Side-chain replacements in a minibinder for dimethyladenosine transferase

The binder covers a surface of dimethyladenosine transferase from Vibrionaceae that is made up of a short helical stretch, exposed strands and a long loop rich in nonpolar residues. The binder itself is an 88-residue minibinder with a helix and a sheet.

Target sequence: MNYDALSLIPSCTISNEVANKVNFVAGMRFDNHAINLDFRQLKLNLGEGQDLIEISLVHMGIEAKGYLQVVEIERLLGLEIKHLDQEYIAYLITQNLAPHGVHYVGFIERKDSLDLPLRITTIFECERLSTIMYIDVASIQVDTDYLEFKPQALSGNLKLTVSWTPFETALTTQELSTLSTDDVVLVYPK

Starting binder sequence: SNRDGNNFELDLDTERLKAHVVMESDDPDITATELLRAFLDFIREEQGIDVLGLDVDGDRIVIDILVDGRIFRLTIDAEKEEVSLEEL

Structure prediction before any mutation:
Amino acid sequence: MNYDALSLIPSCTISNEVANKVNFVAGMRFDNHAINLDFRQLKLNLGEGQDLIEISLVHMGIEAKGYLQVVEIERLLGLEIKHLDQEYIAYLITQNLAPHGVHYVGFIERKDSLDLPLRITTIFECERLSTIMYIDVASIQVDTDYLEFKPQALSGNLKLTVSWTPFETALTTQELSTLSTDDVVLVYPK
Amino acid sequence: SNRDGNNFELDLDTERLKAHVVMESDDPDITATELLRAFLDFIREEQGIDVLGLDVDGDRIVIDILVDGRIFRLTIDAEKEEVSLEEL
């Protein structure tokens, strides 16, 4: 019996070089006055996958490989594109998105979407269009002059700090192992 | 750590998937956005932890972090006063 075929693989790993690239964009908003990208959380190859449009983003201050959700494109165009000829899908993307720096590369079927490289989820905006765009993190080239820290709106004006301190001075390591694993420390401003 | 009137702590137990988070400020005028930015700077600069993603939705803050070559998702739910850590 060959047990090498049953090796356990960590959920995700990333090189230090790619981590450095992503560290500069996480939580940032790109804005060159023509298009915007709000960089959000990582998108992993989990679940059932989805049909995607592979694109190349090329605009002032940013270049990247990315992916658009087919269902979102169908909603934006008001027609089903999933079963159209690939050349016609390319035509539709080019006519609607190429003026904004988004260039068609290919169609990724649901089954193949689980083999894609690590991506970061963004909200892409141009003119009156807004859609999720996954960006291949290793491909990002961005001019930091166009970045600002502008996360999505936090609820109200609340400054949320909570302090939770287990009873550690009276507990042994073994006693600590029986406590809940969910700890949050948030403190409101004084 | 306390800098500019802010007190931050992040203690991670990546084996038990536990986290302890402190974000507080003596500045009564600090906004939630400013406090969050300062906390992320603390994570990056003082803890040496890369931040790979940030999503904020009302009272829920999700921070994707790199620890010893492994990627974790730290979720802070301020409304429920809960924190969770999962490996991605």

All structures here are computed, and the effect of each sequence change is inferred from them rather than measured. Every trial makes one or more replacements in the binder and is compared with the parent sequence, meaning the best design up to that point.

At the outset, the binder's helix lies against target F149, P151, L154 and L158. Its fourth strand runs past target R40 and Q41, with L54 forming a backbone hydrogen bond to R40. Nearby, binder R44, D50 and V51 hydrogen-bond to target N23.

The first trial makes G69A, and according to the prediction this variant binds no differently from the parent sequence. The loop glycine only grazes target T13, and alanine merely brushes T13 and C12. The added methyl group seems too peripheral to matter, and it is not kept.

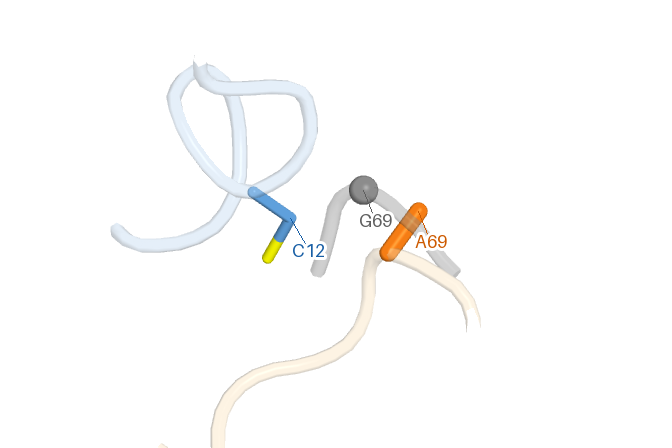
G69A near target C12, with the old side chain in gray, the new one in orange and target residues in blue. Throughout, dashed lines are the polar contacts of just the one model drawn; a bond that most other predictions lack is treated as absent in the text.

Relative to the parent sequence, K18R, L54F and A78G together seem to leave complex formation unaffected. Binder position 18 has no lasting contact either way, and position 78 stays at the fringe of target L160. F54 keeps leucine's packing against target G27 and F149 and its backbone bond to R40, which suggests that another nonpolar side chain can serve here. None is retained.

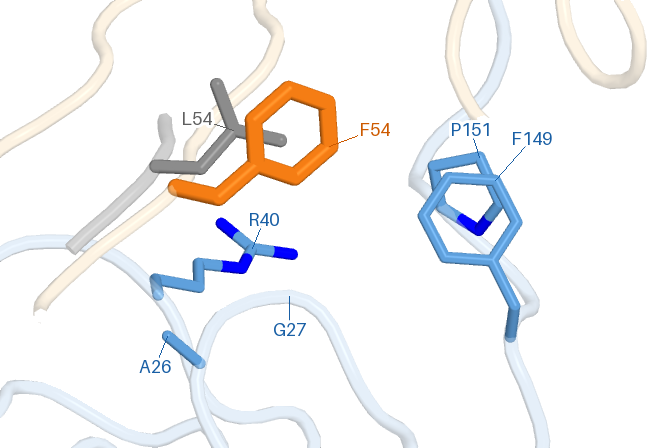
L54F among target A26, G27, R40, F149 and P151.

The pair K18N and M23I probably leaves the binder holding the target more tightly. Both sit in the third strand, where N18 only skims target W164 to P166. M23 hardly reaches target L160 and T161, whereas I23 packs against L158 and L160 and pairs with the L160 backbone. Binder L35 also gains contact with target L158 and K159. Branched isoleucine favors strand geometry and may steady this pairing, although its effect is not isolated. Both replacements enter the parent sequence.

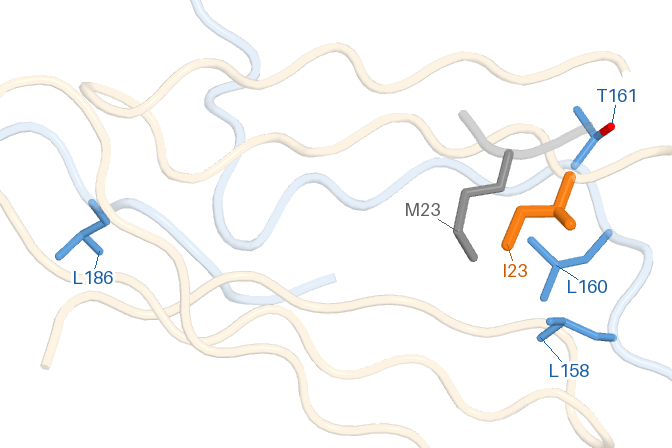
M23I beside target L158, L160, T161 and L186.

Combining N18Y, I23W and D77Y has no predicted effect on binding. Y18 now rests on target W164 and T165, while Y77, like the aspartate, makes no steady contact. W23 packs against target L154 and L160 but gives up L158 and the backbone bond to L160. Gains and losses may cancel, and the parent sequence stands.

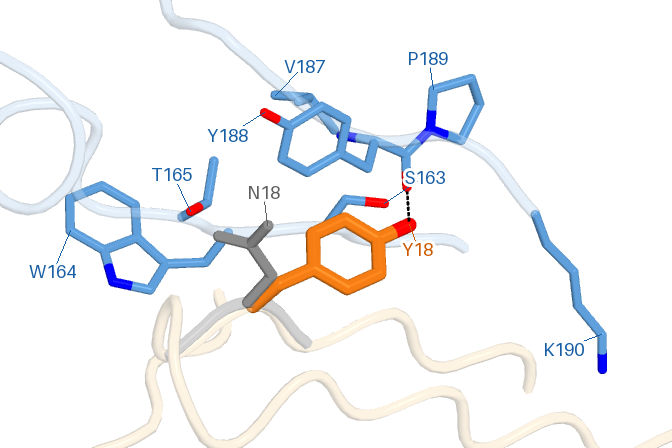
N18Y with target S163, W164, T165 and V187 to K190.

For L54R, the computed verdict is strongly detrimental. Arginine preserves the packing on target G27 and F149 and the backbone bond to R40, and even adds a hydrogen bond to the G27 backbone. However, binder L36 loses target F149, and binder G58 loses its backbone bond to target S155. A charged group is probably costly in this nonpolar site, and leucine stays.

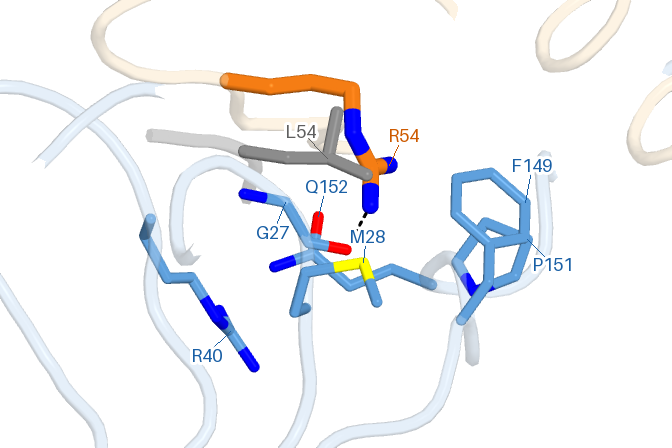
L54R among target G27, M28, R40, F149, P151 and Q152.

With A32D, I71L and A78V, the modelled binder appears to bind more tightly. In the helix, D32 extends alanine's contact with target L154 to L158. In the sixth strand, L71 keeps target C12 and adds L42. The largest change is in a loop, where A78 scarcely meets the target but V78 packs against L154, G156, N157, L158 and L160. Binder I76 also gains target L160. Better filling of this leucine-rich patch is a plausible cause, but the credit belongs to the set, which is carried forward.

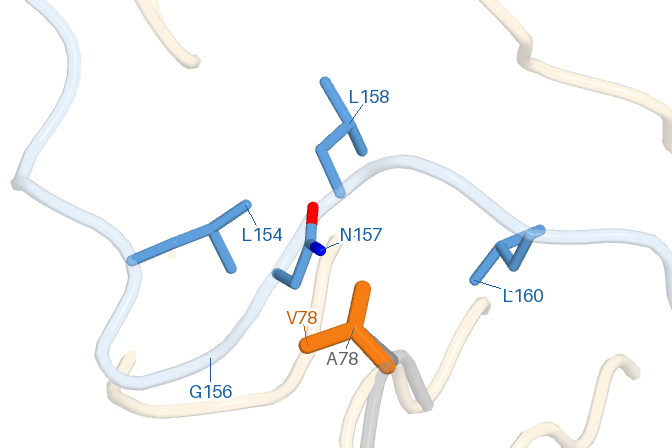
A78V against target L154, G156, N157, L158 and L160.

The V56Q variant is predicted to bind less well than the parent sequence. Valine, in the fourth strand, packs against target P151, Q152 and L154. Glutamine keeps only Q152, with a hydrogen bond to its backbone, and binder G58 again loses its bond to target S155. The polar contact apparently does not repay the lost nonpolar packing, so valine remains.

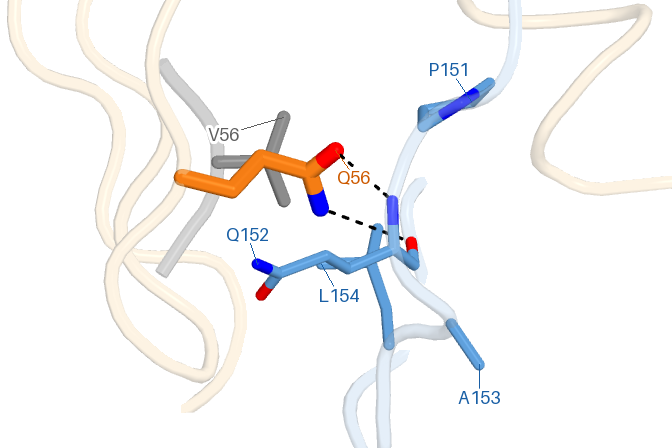
V56Q beside target P151, Q152, A153 and L154.

Compared with the parent sequence, D50P seems to favor formation of the complex. The loop aspartate packs against and hydrogen-bonds to target N23, whereas proline settles on target A19 in the same helical stretch. Binder L66 gains target N16, while binder L52 loses target I14. Proline may help by stiffening the loop or by presenting a nonpolar ring in place of a charge. It joins the parent sequence.

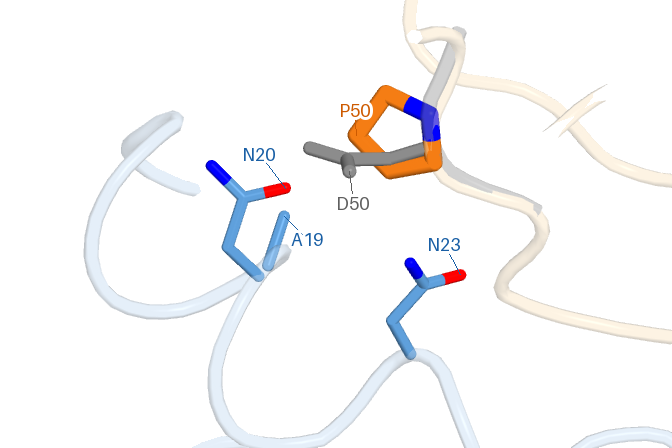
D50P next to target A19, N20 and N23.

Together, I23Y, L36M and L54K probably leave the binder holding the target far less tightly. Y23 keeps isoleucine's contacts, and M36 in the helix keeps target F149 and adds Q152. K54 gains a hydrogen bond to target Q152, but loses A26 and F149 and brings its positive charge close to target K150. Given the earlier arginine result, lysine is the likeliest cause, though it is not tested alone. The set is discarded.

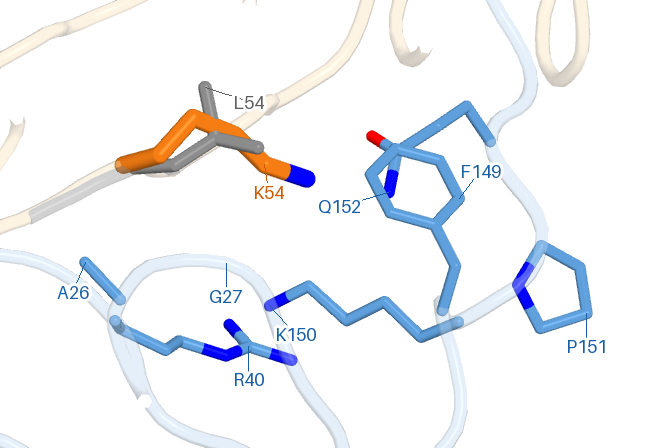
L54K among target A26, G27, R40 and F149 to Q152.

The combination of V83A and L88I has no effect on computed binding. V83, in the seventh strand, packs against target V162, S163 and W164, and alanine gives up most of this. At the binder's C-terminus, isoleucine meets target L44 just as leucine does. The contacts do not explain why the lost packing costs so little, and the parent sequence is unchanged.

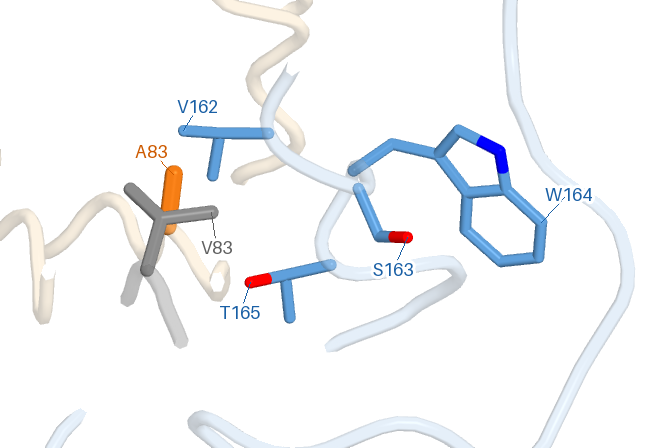
V83A opposite target V162, S163, W164 and T165.

For R73P with S84H, the prediction is unfavorable. R73 packs against target Q41 and hydrogen-bonds to the L42 backbone, while proline makes no lasting contact. H84 rests on target W164, which serine only grazes. Proline lacks a backbone amide hydrogen and may also disturb the binder's sixth strand, so it is the more probable liability. Neither replacement is kept.

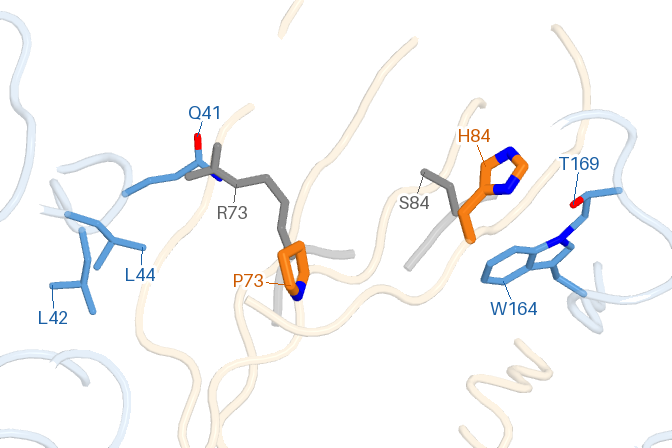
R73P and S84H with target Q41, L42, L44, W164 and T169.

With A19R and D32N, the modelled binder appears to bind much less tightly. Binder position 19 keeps its backbone bond to target W164, and arginine adds packing there. D32 packs against target L158 and, in this parent, hydrogen-bonds to its backbone; asparagine does the same and adds L154 and G156. Elsewhere, binder P50, L54 and L66 lose target A19, A26 and N16, respectively. The local contacts do not explain the drop, though both replacements make the binder more positive. Both are dropped.

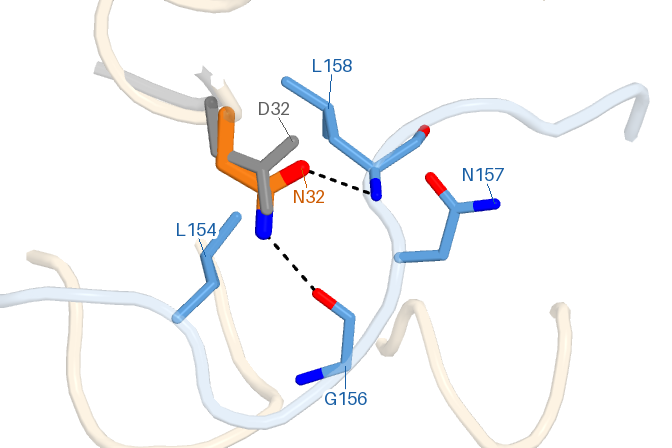
D32N near target L154, G156, N157 and L158.

According to the prediction, the variant carrying D32N, V56Q and G58Q binds far worse than the parent sequence. N32 hydrogen-bonds to the target backbone at G156 and L158, but packs on L154 in place of L158. Q56 again forfeits target P151 and L154, and Q58 loses the glycine's backbone bond to target S155. V56Q is already unfavorable alone, and the others may add to its cost. None is carried forward.

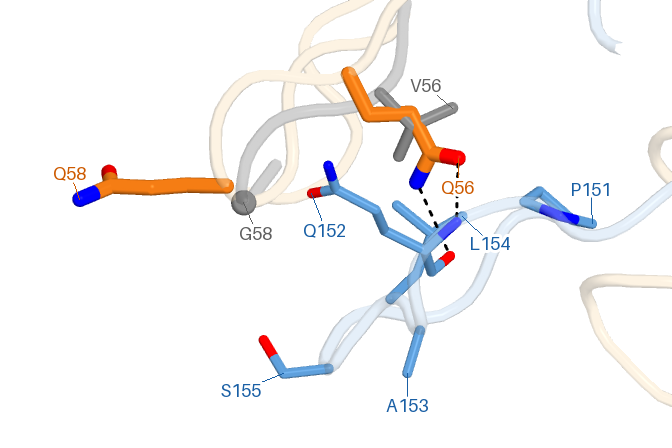
V56Q and G58Q along target P151 to S155.

Relative to the parent sequence, R16N and D59A seem to leave complex formation as it is. Both lie in binder loops. R16 only brushes target P166 and F167, and asparagine has no steady contact. A59 loses the aspartate's hydrogen bond to the backbone of target G156, which therefore looks dispensable. The parent sequence stands.

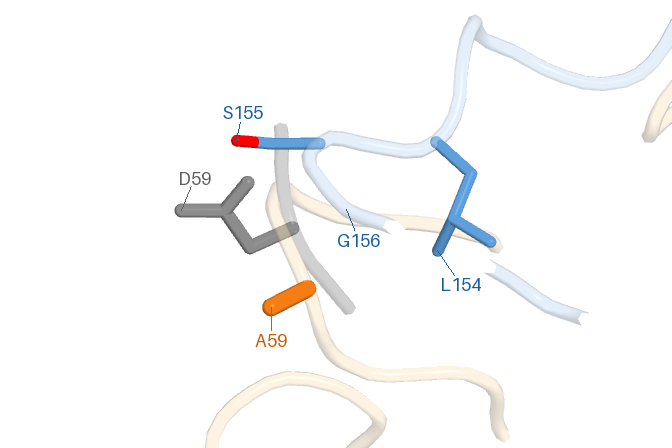
D59A beside target L154, S155 and G156.

The pair R37M and D55Y probably loosens the binder's hold on the target. In the helix, methionine packs against target F149 as arginine does. In the fourth strand, tyrosine still lies on target R40 and Q41 but cannot form the aspartate's salt bridge with R40. Losing that charge pair is the most evident explanation, and neither replacement is retained.

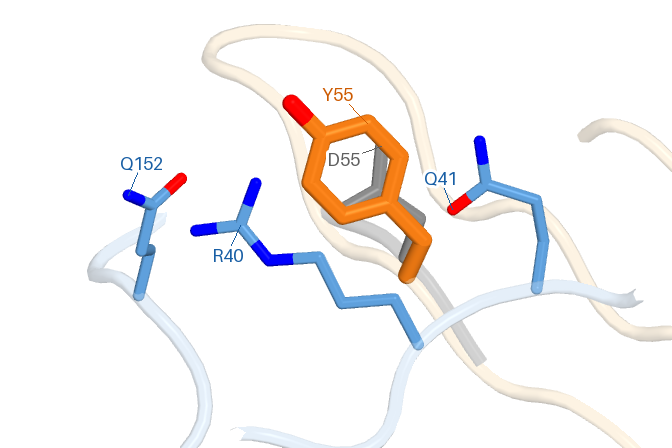
D55Y with target R40, Q41 and Q152.

Making L54F and V56F together greatly weakens predicted binding. F54 keeps target G27, F149 and the backbone bond to R40, but loses A26. F56 only skims the target loop on which valine packs, and binder G58 loses target S155. Since L54F was tolerated in an earlier parent, the ring at position 56, or crowding between the rings, is the more likely problem. The pair is rejected.

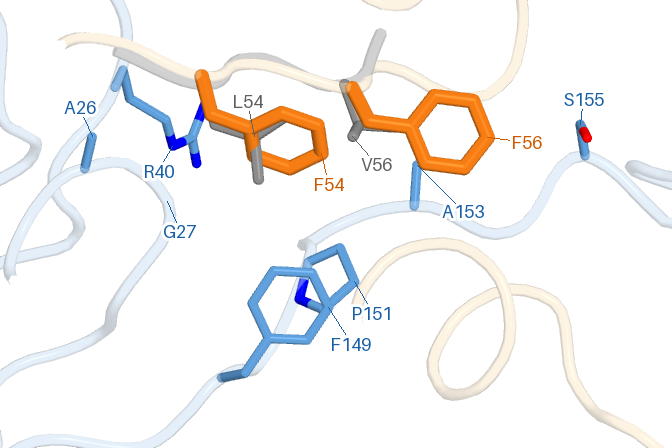
L54F and V56F among target A26, G27, R40, F149, P151, A153 and S155.

For P50Q with L54Y, the computed verdict is sharply unfavorable. Q50 keeps target A19, adds N23 and hydrogen-bonds to N20, but lacks proline's rigidity. Y54 retains target G27, F149 and the bond to R40 while losing A26, and it brings a hydroxyl into a largely nonpolar site. Either replacement could be responsible, and neither is kept.

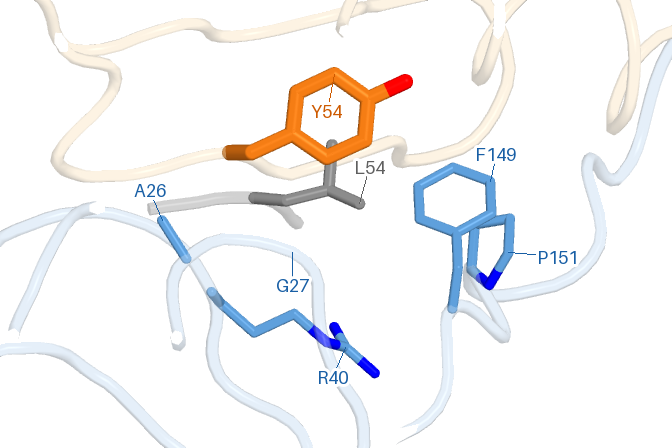
L54Y among target A26, G27, R40, F149 and P151.

The best design overall carries K18N, M23I, A32D, D50P, I71L and A78V. It is predicted to bind far better than the starting binder, and its interface is modelled with confidence.

Final binder sequence: SNRDGNNFELDLDTERLNAHVVIESDDPDITDTELLRAFLDFIREEQGIPVLGLDVDGDRIVIDILVDGRLFRLTIDVEKEEVSLEEL

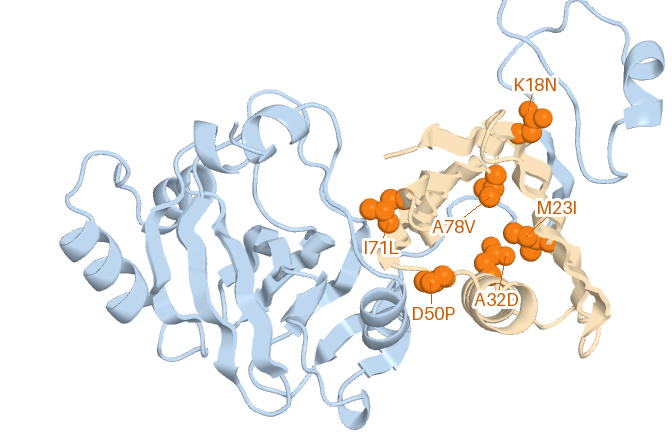
The final complex, with the target in pale blue, the binder in pale orange and side chains that differ from the start as orange spheres.

The predictions favor a binder that covers the target's nonpolar patches with compact aliphatic side chains. Binder L54 lies on target A26, G27 and F149, supported at F149 by the helix, and V56 fits against target P151 and L154. Binder I23 and V78, each introduced with other replacements, cover the patch around target L158 and L160, while proline is preferred to aspartate at position 50, facing target A19. Backbone pairing of the binder's third strand with target L160, V162 and W164 frames this packing. The polar contacts that appear worth keeping are binder D55 with target R40, R73 with the target L42 backbone and D32 with the target L158 backbone, although none is tested alone.

The predictions disfavor a positive charge at binder position 54 and glutamine at 56. Less certainly, they also disfavor a large ring at 56, tyrosine at 54, asparagine at 32 and proline at 73. Across these trials, an added hydrogen bond is a poor substitute for well-fitted nonpolar packing.